The target is UPF0102 protein JCM19241_5880 from Vibrio ishigakensis.

Target sequence: MRLLRSKLKLGHNFETKALEYLQGQGLKLIERNFRAKCGEIDLIMLDREEIIFIEVKYRSSEGYGSASEAVTPSKQAKLMKTAQVWLAKNNKSPHHSYFRFDVITVTGSEHQIEWIQNALTEG

Starting nanobody (VHH), numbered sequentially rather than by an antibody scheme: QVQLVESGGGSVQAGGSLRLSCAASGSTSSIASMGWFRQAPGKEREGVAALRWDDGRTYYANSVKGRFTVSLDNAKNTVYLQMNSLKPEDTALYYCAAWVQRRGAGGTTITGGYWGQGTQVTVSA

Co-folded model of the target and the binder:
Amino acid sequence: MRLLRSKLKLGHNFETKALEYLQGQGLKLIERNFRAKCGEIDLIMLDREEIIFIEVKYRSSEGYGSASEAVTPSKQAKLMKTAQVWLAKNNKSPHHSYFRFDVITVTGSEHQIEWIQNALTEG
Amino acid sequence: QVQLVESGGGSVQAGGSLRLSCAASGSTSSIASMGWFRQAPGKEREGVAALRWDDGRTYYANSVKGRFTVSLDNAKNTVYLQMNSLKPEDTALYYCAAWVQRRGAGGTTITGGYWGQGTQVTVSA
Repeated sequence: MRLLRSKLKLGHNFETKALEYLQGQGLKLIERNFRAKCGEIDLIMLDREEIIFIEVKYRSSEGYGSASEAVTPSKQAKLMKTAQVWLAKNNKSPHHSYFRFDVITVTGSEHQIEWIQNALTEG
Repeated sequence: QVQLVESGGGSVQAGGSLRLSCAASGSTSSIASMGWFRQAPGKEREGVAALRWDDGRTYYANSVKGRFTVSLDNAKNTVYLQMNSLKPEDTALYYCAAWVQRRGAGGTTITGGYWGQGTQVTVSA
């Protein structure tokens, strides 16, 4: 029986929709659900020579307004630290690697997708 | 809305070739990208190749790079997947998918995927 896997698969459905969308945009999947003691990264993808660390957010249709897609300073620091761990583990130097951070938001029952590139830059 | 119809699947021996087609109809001017995905029995669906509609940029999974080529015929609104040097590991149900842009008062959003019914590819040793 796969009831537990069905619940986990449902939790992965929004991440998978984001992944499929990004693959449809020409990005190559490197790794999913990377975990370190300092944090987690939902998707790690490649766009030509650039490594893209991606946070996937789900928002129900009950949310009103353009609720902040912004990542809090605490979350930003955690993501940066986790990305540096991943780079080191894969024998890549932050000074010699081309990388960025993006956010994908999946909204409501129609799974509307917003892709916010360079989401952790000042701004 | 967008409707997708795949064709071109079949059975071949290892080392052979097949060409899949995905014909898009409906509101095709809204398409932002299209991609090919595959699902083997008991496995999750995985991305194989993709093409961006506006600039023609392509993507390929590592397992198929150098063997598969995605292309677009704008006149026919049809995306092709040329599959060469096929291996038994390529056996799967192949799906075409599209993502569309919708412009609204608050900006542009993406809706999708719109998926075809799938076409079976079977590669025997």

All structures and outcomes described here are computed predictions, and none has been measured.

## Step 1: S33K/L51P/Y59R

S33K/L51P/Y59R is predicted to impair binding severely. In the starting design, which is the first parent, CDR1 Ser33 hydrogen bonds to target Gln25 and the Gly24 backbone. In CDR2, Leu51 only grazes target Gly24, while Tyr59 hydrogen bonds to target Gln23 and packs against Gln23, Gly26, Leu27 and Lys28. The variant cannot be placed reliably on the target, and the loss cannot be assigned to one substitution. The parent is retained.

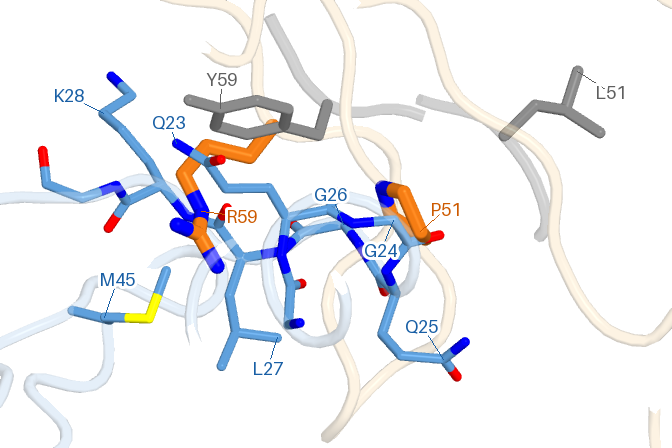
Y59R and L51P, overlaid on the parent's pose near target Gln23 to Lys28, with old side chains gray, new ones orange and target residues blue. Throughout, dashed lines are the polar contacts of just the one model drawn; the discussion ignores those that don't recur across predictions.

## Step 2: W99F/T109Q

With W99F/T109Q in CDR3, the nanobody is far less likely to bind, by the model. Parent Trp99 rests on target helix residues Glu20, Tyr21 and Gly24, whereas Thr109 only brushes the target strand at Gln112 to Glu114. No dependable pose emerges, and the pair is discarded. Phenylalanine may cover too little of the helix, although its effect is not isolated.

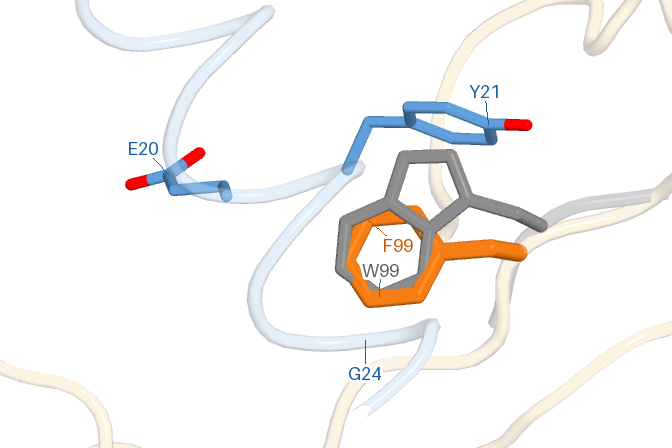
W99F beside target Glu20, Tyr21 and Gly24.

## Step 3: Y59L

Y59L alone is predicted to be deleterious. Leucine still lies against target Gly26, Leu27 and Lys28, but both the hydrogen bond and the packing with Gln23 disappear. New contact between binder Arg57 and target Arg48 does not compensate. This suggests that a purely aliphatic side chain is insufficient at the end of the helix, and the binder keeps Tyr59.

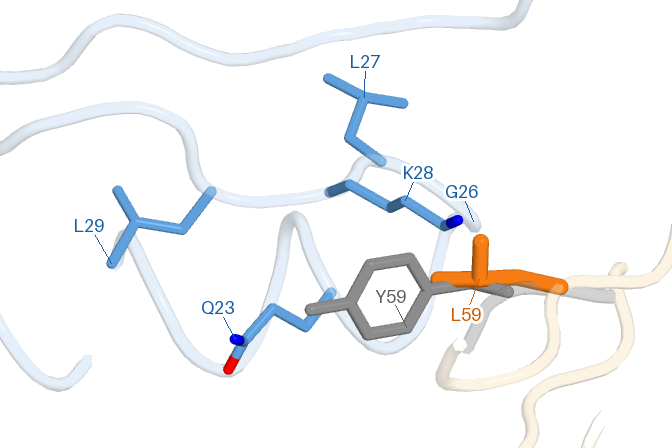
Y59L with target Gln23, Gly26, Leu27 and Lys28.

## Step 4: A50R/W99Y/T109I

A50R/W99Y/T109I is predicted to be strongly deleterious and is not adopted. CDR2 Ala50 sits against target Gly24, where arginine plausibly lacks room, and tyrosine shrinks the ring system that binder Trp99 lays on the same helix. Binder Thr109 has only marginal contacts to lose. The variant has no trustworthy pose, so these explanations rest on the parent's structure.

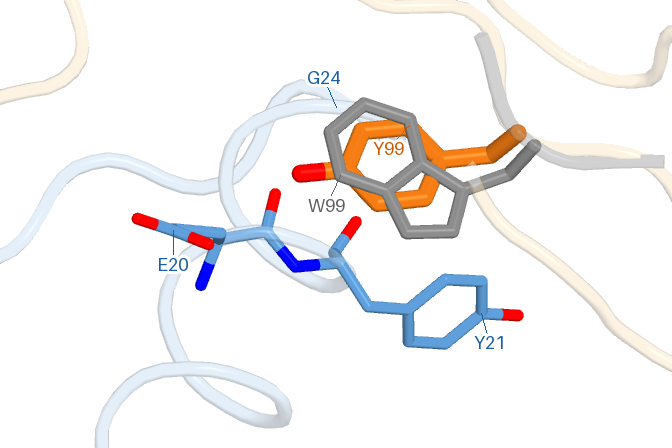
W99Y, superposed on the parent's pose, with target Glu20, Tyr21 and Gly24.

## Step 5: Y59H/I110K

Y59H/I110K is predicted to impair binding, and the parent stands. CDR3 Ile110 packs against target Tyr21 and Ile113 and shares a backbone hydrogen bond with the latter. Lysine would bring a charge to this largely nonpolar patch, while histidine might not reach target Gln23 as binder Tyr59 does. Either could contribute, but the variant's binding mode is unresolved.

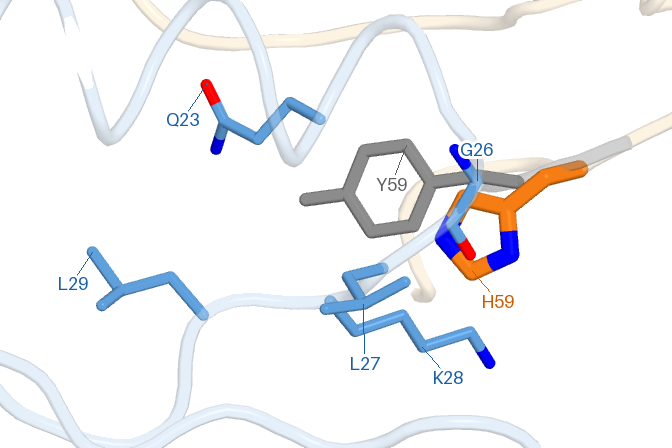
Y59H near target Gln23 and Gly26 to Leu29.

## Step 6: R57T/W99F

R57T/W99F makes the design much less likely to bind, by the model. Threonine cannot reproduce the salt bridge from CDR2 Arg57 to target Asp47, although it removes a positive charge near target Arg48. Binder Trp99 is again replaced by a smaller ring, and again no reliable complex forms. The recurrence points toward the tryptophan without excluding the salt bridge. Neither substitution is kept.

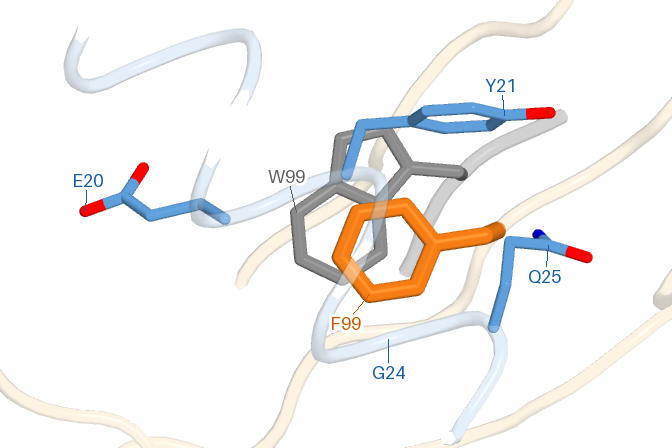
W99F with target Glu20, Tyr21, Gly24 and Gln25.

## Step 7: G106K/T109I

G106K/T109I is predicted to improve binding and becomes the parent. In CDR3, Gly106 has no persistent target contact, while Lys106 lightly touches target Glu114. Ile109 turns the glancing contacts of threonine into packing against target Gln112 and Glu114. Extra nonpolar surface on the strand and a complementary charge may both help. The presence of T109I here suggests that the loss in step 4 comes from its companions.

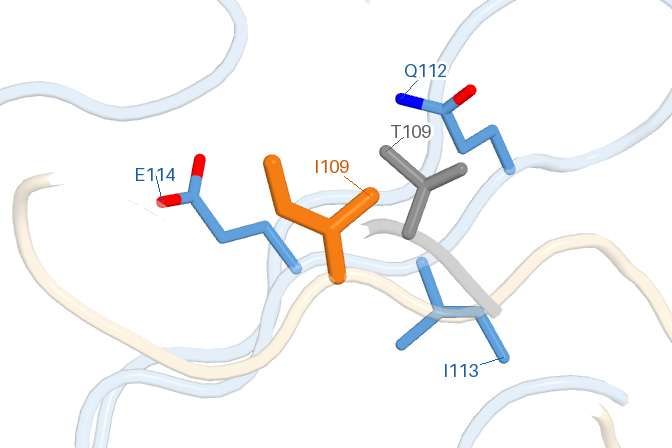
T109I against target Gln112, Ile113 and Glu114.

## Step 8: T108V

T108V is predicted to be neutral. CDR3 Thr108 skims target Ile113 and Glu114, whereas Val108 forms a backbone hydrogen bond with target Trp115. That bond needs no particular side chain, and the two residues are similar in shape, which may explain why little changes. Threonine stays in the parent.

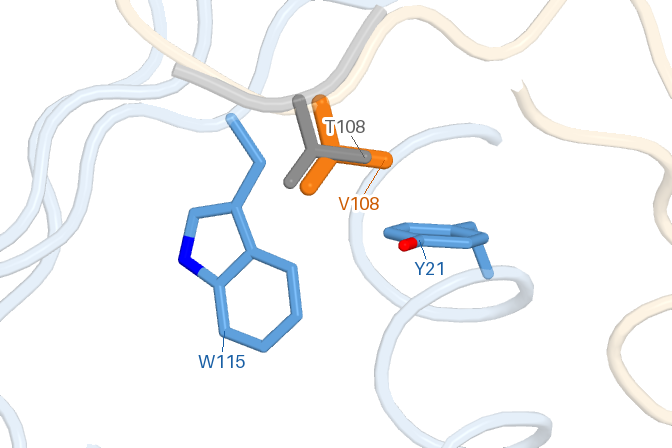
T108V with target Tyr21 and Trp115.

## Step 9: I110S

I110S is predicted to be beneficial and is carried forward. Serine gives up packing against target Ile113 but preserves the backbone hydrogen bond to it and the contact with target Tyr21. Meanwhile, CDR3 Gln101 gains both a hydrogen bond and packing with Tyr21. The smaller side chain may let the loop settle around this tyrosine, outweighing the lost hydrophobic contact.

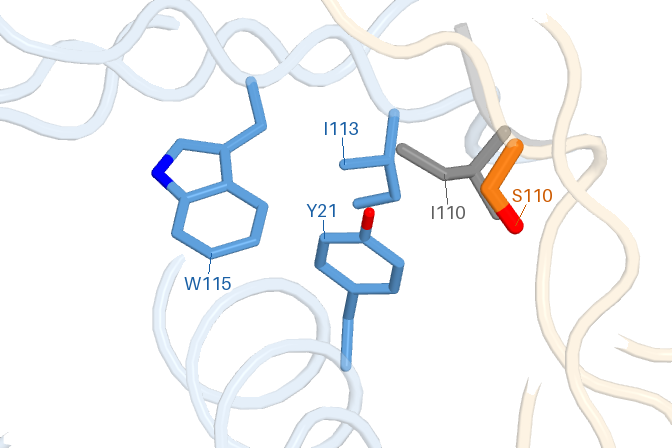
I110S among target Tyr21, Ile113 and Trp115.

## Step 10: Y59N

Y59N leaves the design about as likely to bind, by the model, and is not taken up. Asparagine loses the contacts with target Gln23 and Leu27, but hydrogen bonds to the Gly26 backbone and still packs against Gly26 and Lys28. Set beside the similarly sized leucine of step 3, it suggests that a well-placed hydrogen bond matters more here than an aromatic ring.

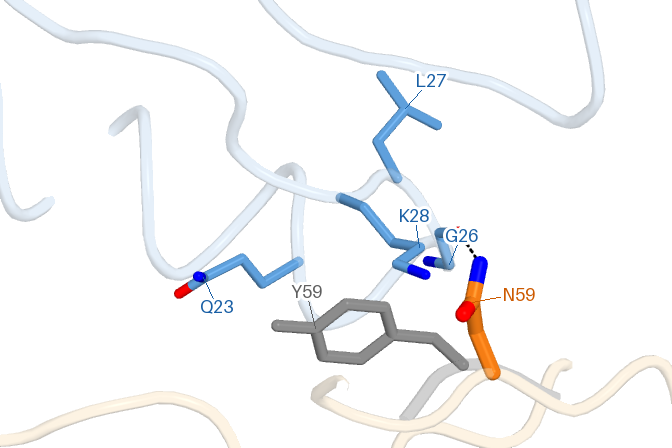
Y59N beside target Gln23, Gly26, Leu27 and Lys28.

## Step 11: T111A

T111A is predicted to improve binding and joins the parent. CDR3 Thr111 hardly reaches target Gln112. Ala111 instead packs against target Tyr21 and Ile113, and its backbone hydrogen bonds to Gln112 and to the Ile113 backbone.

The neighboring binder residues rearrange. The backbone bond to target Trp115, by now made by Thr108, passes to Ile109, which also trades packing against target Gln112 for Trp115. Thr108 settles on target Glu114, and Lys106 loses a contact with target Ile116. The loop appears to slip by one residue along the strand, perhaps because a methyl group fits well between Tyr21 and Ile113.

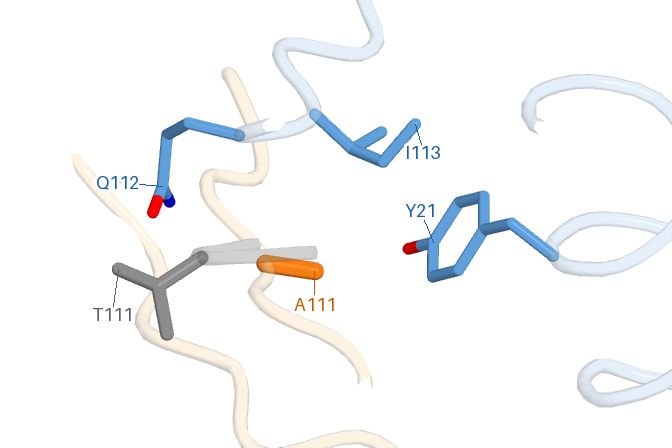
T111A, with the old binder overlaid on the new pose, near target Tyr21, Gln112 and Ile113.

## Step 12: W99Y/T108I

W99Y/T108I is predicted to impair binding greatly and is dropped. In the parent, Trp99 covers the target helix and Thr108 lies on target Glu114, but the variant has no well-defined placement. Tyrosine or phenylalanine at position 99 has now accompanied a large loss with different partners each time, which implicates removal of the broad indole ring.

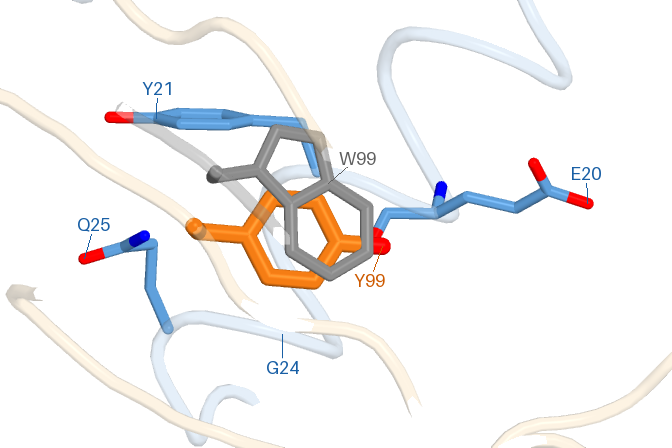
W99Y facing target Glu20, Tyr21, Gly24 and Gln25.

## Step 13: T108V/S110I/G112N

With T108V/S110I/G112N, the design is more likely to bind, by the model, and all three substitutions enter the parent. Val108 extends its packing from target Glu114 to Ile116. Binder Ser110 and Gly112 make only faint contacts, whereas Ile110 and Asn112 both pack against target Gln112, and Asn112 also hydrogen bonds to it. Binder Ala111 loses its bond to Gln112 and its packing on Ile113.

No single substitution can be credited. The return of isoleucine need not contradict step 9, since position 110 now faces target Gln112 rather than Tyr21.

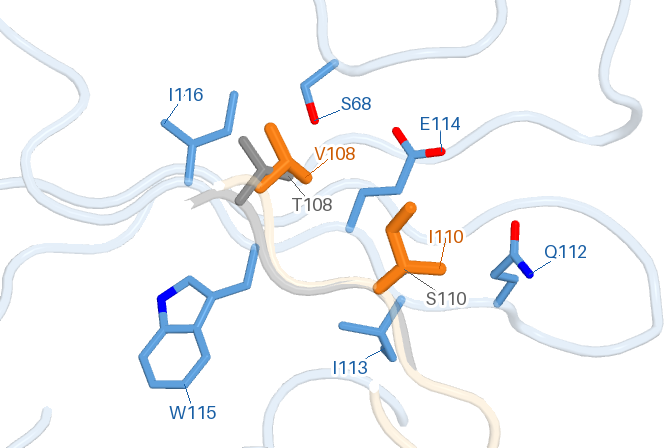
T108V and S110I along target Gln112 to Ile116.

## Step 14: S33A/I109F

S33A/I109F is predicted to be highly deleterious, so the parent is unchanged. Alanine lacks the hydroxyl that suits binder Ser33 to hydrogen bonding with target Gly24 and Gln25. Phenylalanine may be too bulky to preserve the packing and backbone pairing of binder Ile109 with target Trp115. The variant yields no credible pose to distinguish these possibilities.

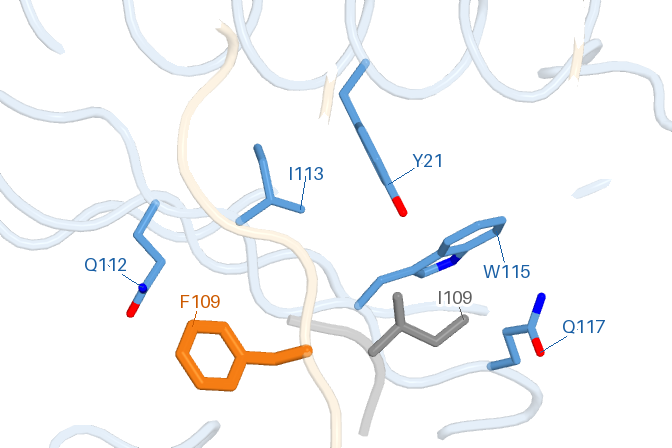
I109F, placed on the parent's pose, with target Tyr21, Ile113, Trp115 and Gln117.

## Step 15: S33M/R52K

S33M/R52K is predicted to be neutral and is not retained. Met33 replaces the serine hydrogen bonds with packing against target Gln25, while CDR2 Lys52 loses the contact that arginine makes with that residue. Binder Glu44 gains a salt bridge to target Arg32, and binder Gln101 a hydrogen bond to Gln25, but binder Arg57 loses its interactions with target Gly26, Asp47 and Arg48. Gains and losses seem to cancel, so the Ser33 hydrogen bonds appear replaceable in this setting.

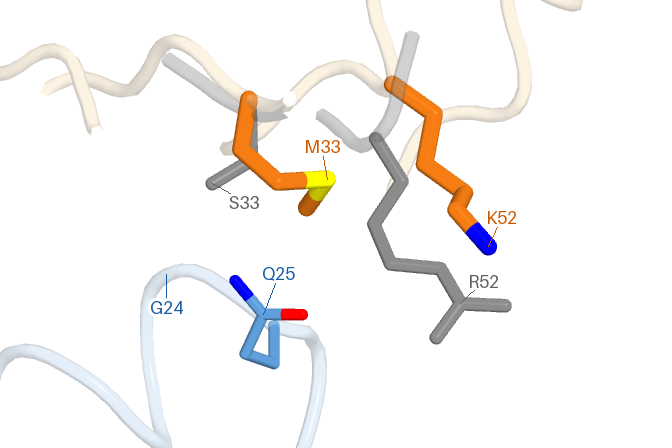
S33M and R52K next to target Gly24 and Gln25.

## Step 16: R52H/Y59W/A111L

R52H/Y59W/A111L is far less likely to bind, by the model, and is set aside. His52 adds a hydrogen bond to the target Gln25 backbone, and Leu111 adds packing against target Gln25 and Ile113. Trp59, however, loses the hydrogen bond to target Gln23 and the contacts with Leu27 and Lys28. Binder Arg57 and Gln101 also lose their hydrogen bonds to target Gly26 and Tyr21, respectively, and binder Trp99 leaves target Glu20. The bulkier residues at 59 and 111 may displace established interactions despite the local gains.

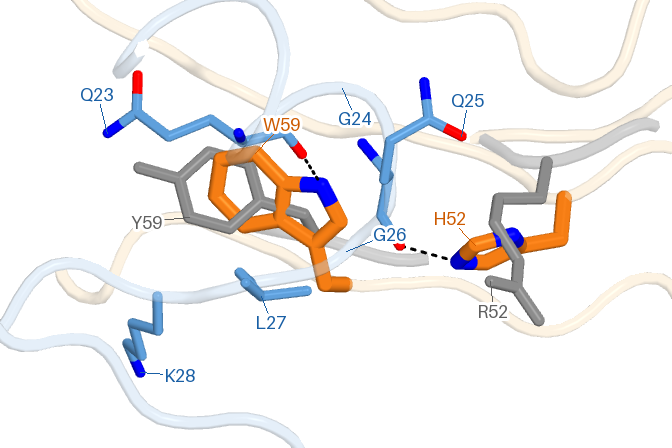
Y59W and R52H with target Gln23 to Lys28.

## Final design and target preferences

The best design is that of step 13, which is far more likely to bind than the start, by the model. Its net substitutions, G106K/T108V/T109I/T111A/G112N, all lie in CDR3.

Final sequence: QVQLVESGGGSVQAGGSLRLSCAASGSTSSIASMGWFRQAPGKEREGVAALRWDDGRTYYANSVKGRFTVSLDNAKNTVYLQMNSLKPEDTALYYCAAWVQRRGAKGVIIANGYWGQGTQVTVSA

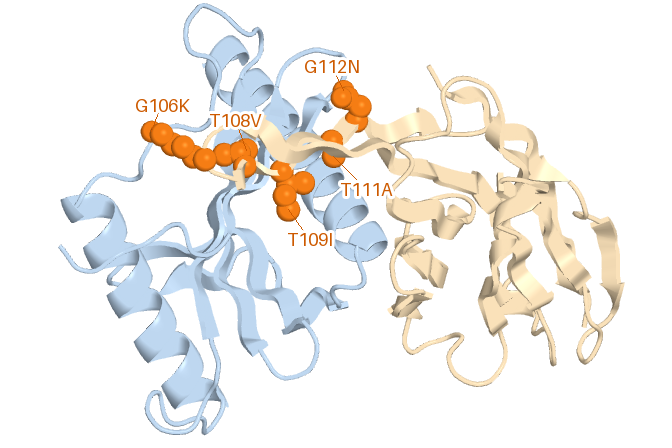
The whole final complex, with the target pale blue, the binder pale orange and side chains that differ from the start as orange spheres.

The predictions favor a binder that holds both the target helix around Glu20 to Gln25 and the strand from Gln112 to Ile116. On the helix, they favor tryptophan at binder position 99, a small residue at 50 over target Gly24, and hydrogen bonds from Ser33 and Gln101. Framework Phe37 and Trp115 of the binder pack against target Glu20, which forms a salt bridge with binder Arg45. Beyond the helix, position 59 does best with tyrosine or asparagine, each making a hydrogen bond, and binder Arg57 pairs with target Asp47.

On the strand, the favored CDR3 pairs its backbone at 109 and 111 with target Trp115 and Ile113. It presents branched aliphatic side chains at 108 to 110, alanine at 111 against target Tyr21, and asparagine at 112 toward target Gln112.

The predictions disfavor leucine at 59. On the less direct evidence of combined substitutions, they also argue against smaller aromatics at 99, arginine at 50, lysine at 110, arginine, histidine or tryptophan at 59, and added bulk at 109 or 111.